A methionine on one of the target's helices lay where the binder's first and second helices both came to rest. The target was a gluconate 2-dehydrogenase subunit 3 family protein from Chloroflexota, or possibly one domain of it, and the binder was a 77-residue miniprotein.

Target sequence: MSDAPAALDDQDFMDALFDLVIPPSASGELPGAGALGLSAAVATALQADPLLGPLVEAGVQAVREAALTQHPEGLPSMTPQAGTKVIEAQLNSSHPLLIMGLARYLYAAYYQHPRILEGIGELPRPPFPEGFDVEETDAGLLEKLQARRKTL

Starting binder: SELVDSYFDNLVLAAGDDEVVRRALRFFPISLMKMLPPEVVKEVQRSYKRKAKKSGLSERLKKRLIELIDEVFDSFA

In silico complex, binder last:
Amino acid sequence: MSDAPAALDDQDFMDALFDLVIPPSASGELPGAGALGLSAAVATALQADPLLGPLVEAGVQAVREAALTQHPEGLPSMTPQAGTKVIEAQLNSSHPLLIMGLARYLYAAYYQHPRILEGIGELPRPPFPEGFDVEETDAGLLEKLQARRKTL
Amino acid sequence: SELVDSYFDNLVLAAGDDEVVRRALRFFPISLMKMLPPEVVKEVQRSYKRKAKKSGLSERLKKRLIELIDEVFDSFA
């Protein structure tokens, strides 16, 4: 019986994965997705999704296991280049939709986060309870961000 | 189909951060795209560019997103 948590519940692993999907901005103004404490909310949303939950769970488990075969401390200890190759190997073999499925909840959580909204010139009036509700992926959020980014 | 459409929305959210957009497009299932007829790959590329043009992004960001879509899709050779 393994003492290790399932990959979705492994915060260090998921945070490292998130940083590979949404890395820190080139300017350094915006943190990577792994630095915002998003893993619990994203895991909860995925576990509540009967279609994407199993798909992403299997995929992140495969990424975690593959990373451990290459580095004893797994994905958090790997360079971004090496970690990206692990992800791509899974996308090119057994888990092609892993990142598309994960991104549905990860991007919503990231771009609703007050730190990110402030970084792109958005002041998040009462977004915190509602902004972290990844179960309500919101086309309206997309339109709001699009409208505000028009000035860029 | 719906997942592919939802994934495009992520590109719009990331617009202005070229590296995030490139990573989103790089993680697209490239091996599956290589197995498809060239006309189907072109149709996906055209669909994404059309969605970018219809987005609410500024004209500068629309142009940049379209450039990155072409950059990545053209690399699928």

Every structure and outcome here came from computation, and none from an assay. Each variant was made from the running best, initially the starting binder, and compared with it.

## Variant 1: S6L+A14G

In the binder's first helix, S6 grazed target R104, and A14 grazed target Y107, Y111 and R149. S6L+A14G was evaluated for binding, and the prediction was strongly unfavorable. No reliable complex emerged. Leucine may have crowded the arginine, or glycine may have loosened the helix.

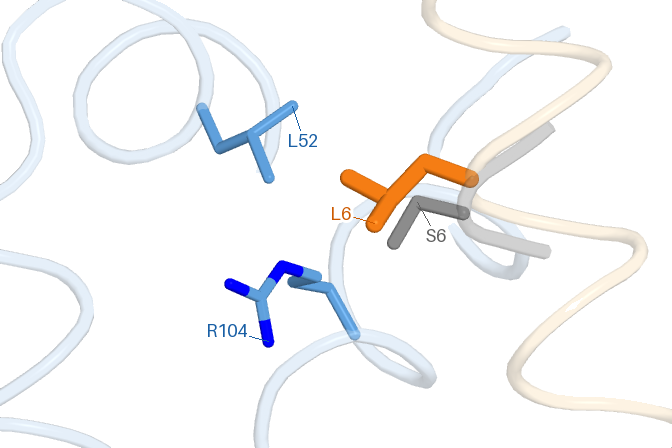
S6L near target L52 and R104, with the old side chain gray, the new one orange and target residues blue. Dashes in these pictures mark polar contacts in a single prediction; the text counts only contacts that most of the models share.

## Variant 2: L13R+L32F

Binder L13 lay against target Y107 and Y111, while L32, in the second helix, had no lasting contact. The L13R+L32F form was predicted to perform far worse than the running best. Its placement was uncertain. A charge probably suited the tyrosine patch poorly, although L32F could have contributed.

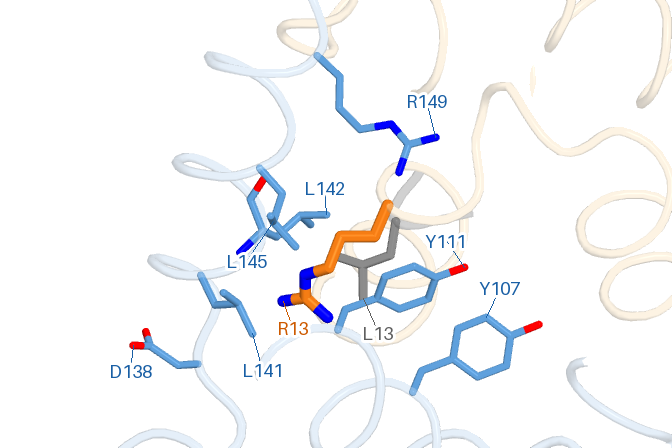
L13R, laid onto the earlier pose, near target Y107, Y111 and L145.

## Variant 3: L57I+R60L

Neither binder L57, in a loop, nor R60, in the fourth helix, held onto the target. The predicted bottom line was binding essentially unaffected. The new side chains also stayed clear, which probably explained the tolerance. The binder shifted, its N10 hydrogen-bonding to the backbone of target A103 and its P29 meeting target P96.

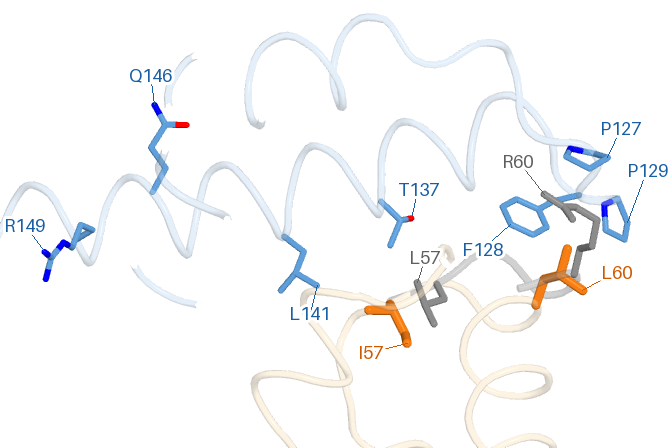
L57I+R60L with target F128, Q146 and R149.

## Variant 4: R23E+A24D

In the second helix, binder R23 rested on target P23 and hydrogen-bonded to target T84 and the L20 backbone; binder A24 brushed target Y107. Put simply, this binder was expected to stick much less tightly. It found no dependable position. Glutamate could not donate arginine's hydrogen bonds, a plausible cause alongside the new charge at 24.

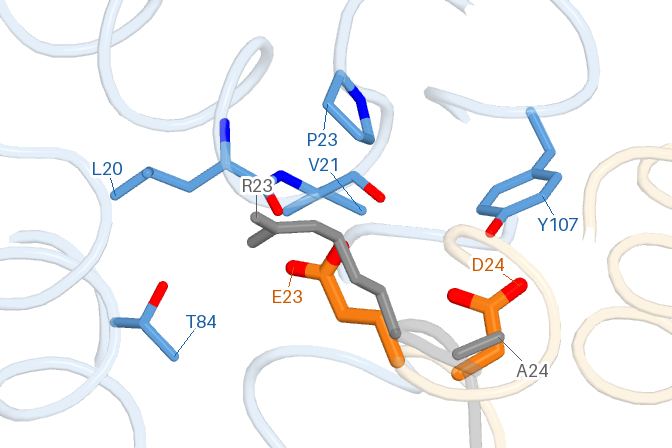
R23E+A24D, laid onto the earlier pose, near target L20, T84 and Y107.

## Variant 5: Y7F+A24K

Binder Y7, in the first helix, covered target I99, M100 and A103, while A24 skimmed target Y107. The computed call on Y7F+A24K was strongly unfavorable. The complex was poorly defined. Position 24 may have lacked room for lysine, or the tyrosine hydroxyl may have mattered.

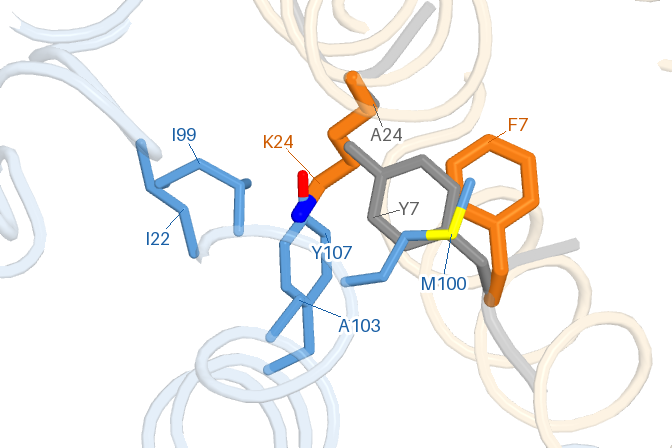
Y7F+A24K, laid onto the earlier pose, near target M100, A103 and Y107.

## Variant 6: S6G+A15D

Binder S6 lightly touched target R104, and the backbone of loop residue A15 hydrogen-bonded to target R149. This form was predicted to fall far below the running best. No trustworthy arrangement resulted, despite the acid introduced near an arginine. Glycine may have weakened the helix, or aspartate disturbed the loop.

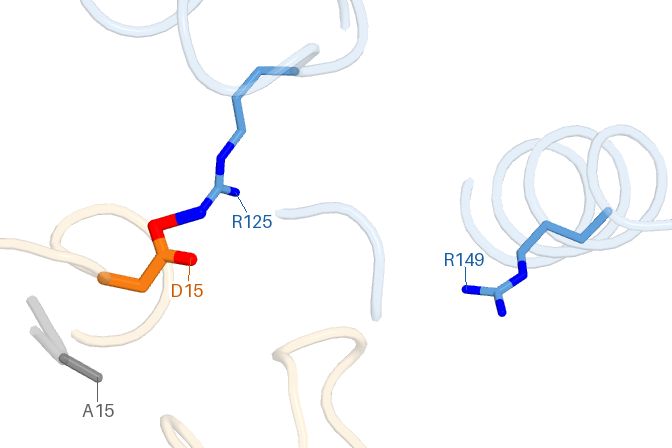
A15D with target R125 and R149.

## Variant 7: A14L+R60Y

Binder A14 sat at the edge of target Y107, Y111 and R149; R60 had no steady partner. The bottom line was much poorer predicted binding. The binder could not be placed reliably. With the earlier glycine variant, this suggested that alanine fitted position 14, though neither replacement was tested alone.

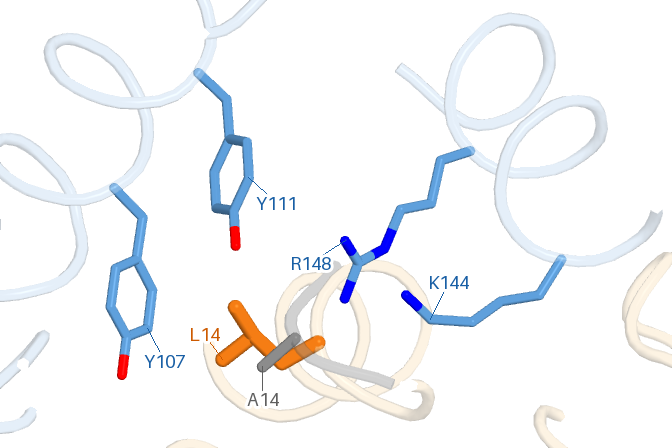
A14L with target Y107 and Y111.

## Variant 8: Y7F+G16K

Binder Y7 lay across target I99, M100 and A103, and loop residue G16 just reached target R149. The replacements were expected to make the binder stick less tightly. Its position was again uncertain. Besides the missing hydroxyl, lysine could have restricted the loop or repelled the arginine.

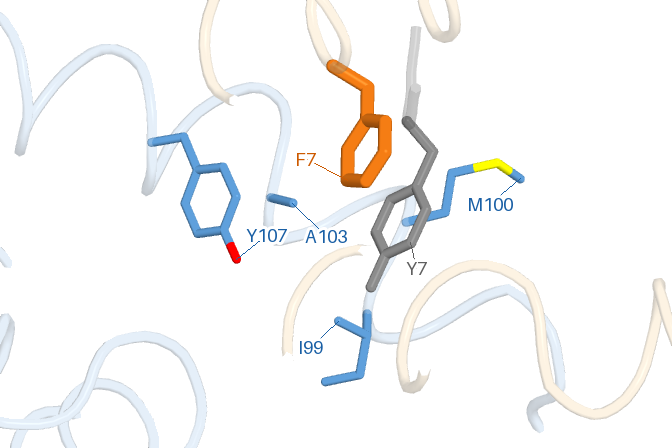
Y7F with target I99, M100, A103 and Y107.

## Variant 9: R23S+F27K

Binder R23 hydrogen-bonded to target L20 and T84. One turn along, F27 nestled among target T84, I87, E88, L91 and I99. The prediction for R23S+F27K was strongly unfavorable. No convincing complex formed. Serine was probably too short for those bonds, and lysine ill suited to a largely hydrophobic pocket.

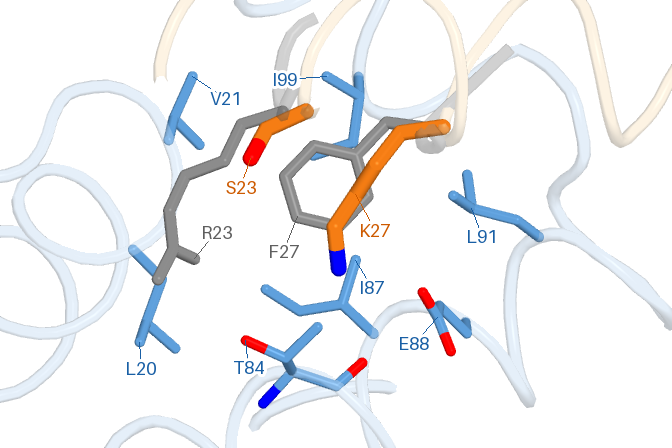
R23S+F27K, laid onto the earlier pose, near target L20, T84, I87 and L91.

## Variant 10: F27V+G56F

Binder F27 occupied the pocket around target I87, L91 and I99, whereas loop residue G56 made no sustained contact. In the model, this form performed far worse than the running best. Its docking was unresolved. Valine, though hydrophobic, may have underfilled the pocket; losing the loop glycine could also have hurt.

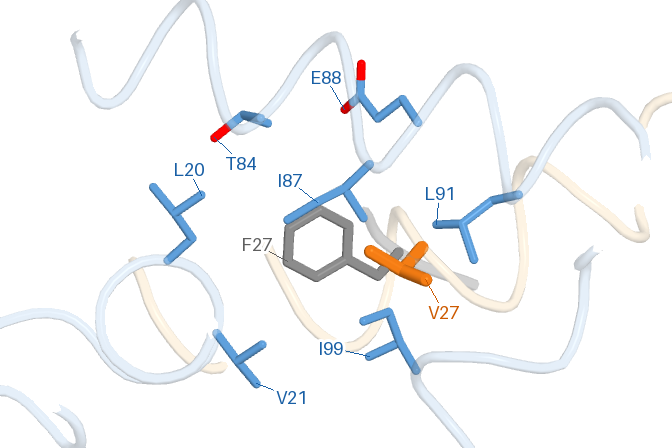
F27V, laid onto the earlier pose, near target I87, L91 and I99.

## Variant 11: R26Q+L57E

Binder R26, in the second helix, formed a salt bridge with target E88; L57 had no regular partner. The bottom line was poorer predicted binding. In a shifted pose, Q26 hydrogen-bonded to target E88, E57 paired with target R149, and binder N10 bonded to the target A103 backbone. The new salt bridge apparently did not compensate for the old.

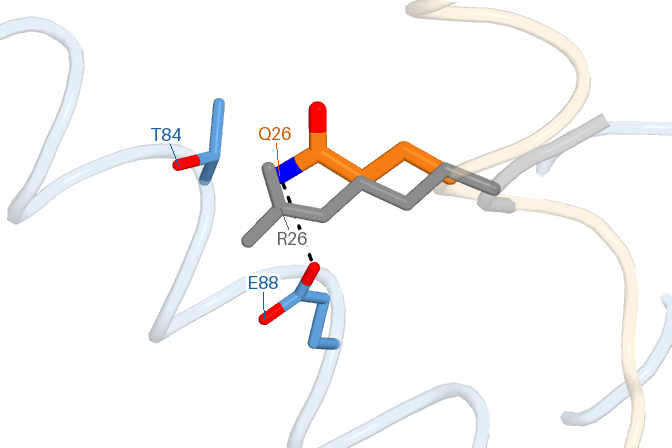
R26Q with target T84 and E88.

## Variant 12: F28L+M33R

In the second helix, binder F28 leaned on target M100, and M33 made no persistent contact. Put simply, F28L+M33R was predicted to make the binder stick much more tightly, and it became the running best. L28 still met the methionine, and R33 stayed off the target. Binder K34 gained target S93 and P96, and binder L57 reached target R149. The smaller leucine may have let the helix seat better, but its effect was not separated from that of M33R.

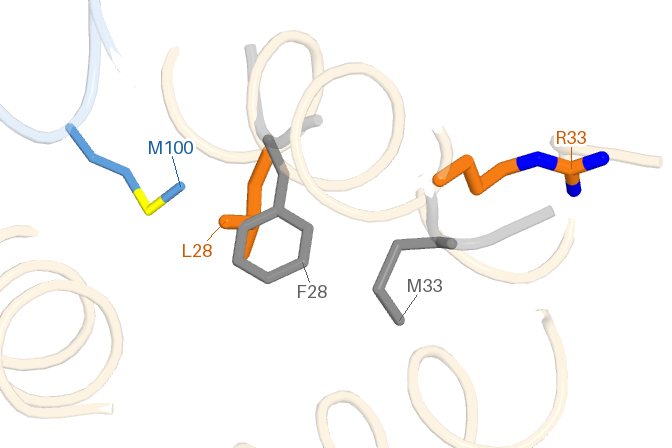
F28L+M33R with target M100.

## Variant 13: L13F+V20A

Binder L13 now touched target Y111, L142 and L145, its backbone bonding to target R149; binder V20, in the second helix, met target I22. The computed call was neutral, so the running best stood. F13 lay against target Y107, A108 and Y111, while A20 only grazed Y111. As the binder shifted, its E19 and R26 gained hydrogen bonds to the target backbone, its R23 lost one, and its D9 and V12 left target L142 and Q146. Gains and losses seemingly balanced.

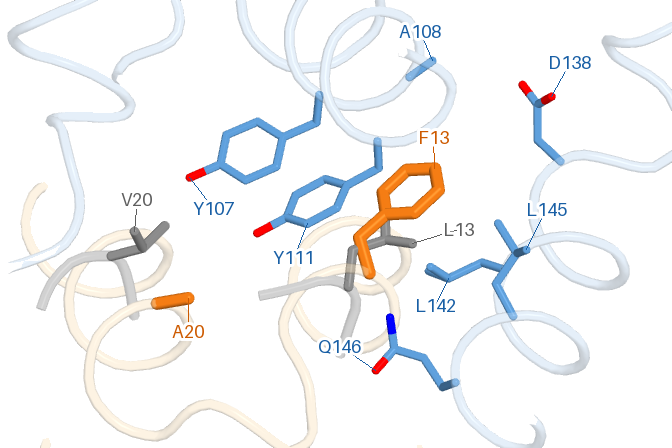
L13F+V20A with target Y107, A108, Y111 and L142.

## Variant 14: F27H+K34M

Binder F27 filled its pocket beside target I87, L91 and I99, and K34 rested on target N92, S93 and P96. This form was predicted to do far worse than the running best. No credible placement emerged. Histidine kept a ring but was probably too small and polar, though K34M may have shared responsibility.

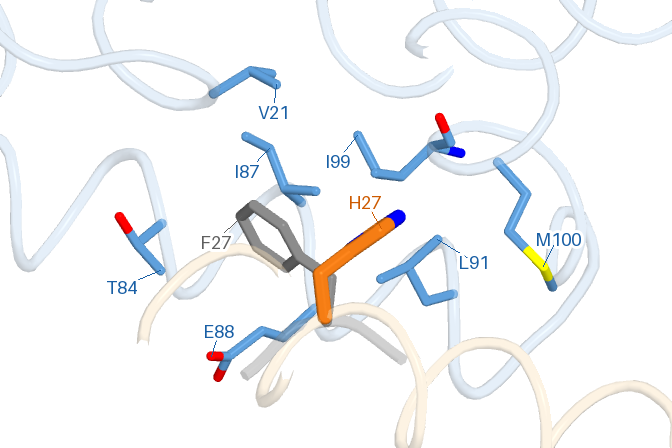
F27H, laid onto the earlier pose, near target I87, L91 and I99.

## Variant 15: Y7F+N10D

In the first helix, binder Y7 contacted target I99, M100 and A103, and N10 contacted target Y107. The bottom line was much poorer predicted binding. F7 kept M100 and A103 but lost I99, while D10 formed a salt bridge with target R104. The binder moved, gaining contacts with target Y107, Y111 and S93 but losing those of its D9 and V12 with target L142 and Q146. The new charge pair may have drawn the helix out of place, although every variant carrying Y7F had fared poorly.

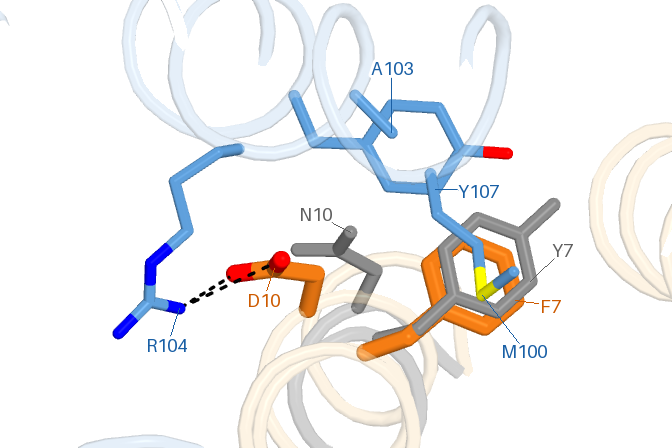
Y7F+N10D near target M100, A103, R104 and Y107, with the old binder laid onto the new pose.

## Variant 16: E2S+P29V

Binder E2, at the start of the first helix, brushed target R104; P29, within the second, had no stable contact. This binder was expected to stick more tightly and became the running best. Neither new residue engaged the target. Binder L13, A14 and R23 gained target Y107, Y111 and T84, respectively, while binder L3 lost target L97. The contacts did not directly explain the gain; removing proline may have steadied the helix.

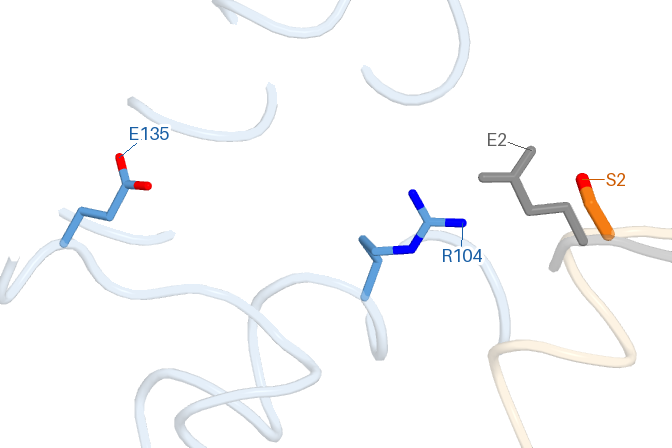
E2S with target R104 and E135.

## What the predictions favored

The overall best carried F28L+M33R and E2S+P29V. It had a confidently modelled interface and far better predicted binding than the start.

Final binder: SSLVDSYFDNLVLAAGDDEVVRRALRFLVISLRKMLPPEVVKEVQRSYKRKAKKSGLSERLKKRLIELIDEVFDSFA

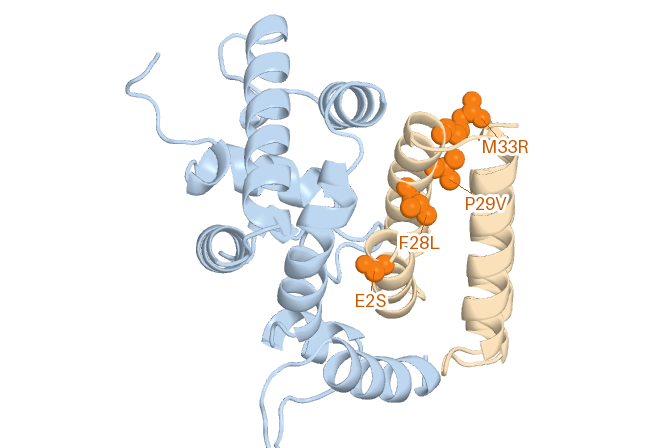
The whole final complex, with the target pale blue, the binder pale orange and the changed side chains as orange spheres.

Because replacements always came in pairs, individual preferences remained inferences. The predictions favored a hydrophobic center: binder L3, V4, Y7 and L28 around target M100, phenylalanine at 27 beside target I87, L91 and I99, and a large nonpolar residue at 13 against the target's tyrosines. Around it they favored arginine at binder 23 for target L20 and T84, arginine at 26 for target E88, and retention of binder S6, N10 and the small residues at 14 to 16 and 24.

They disfavored smaller or polar residues at 27, charge at 13 or 24, and new salt bridges obtained at the cost of existing contacts. Both predicted gains kept these anchors and included a replacement in the second helix that did not itself contact the target.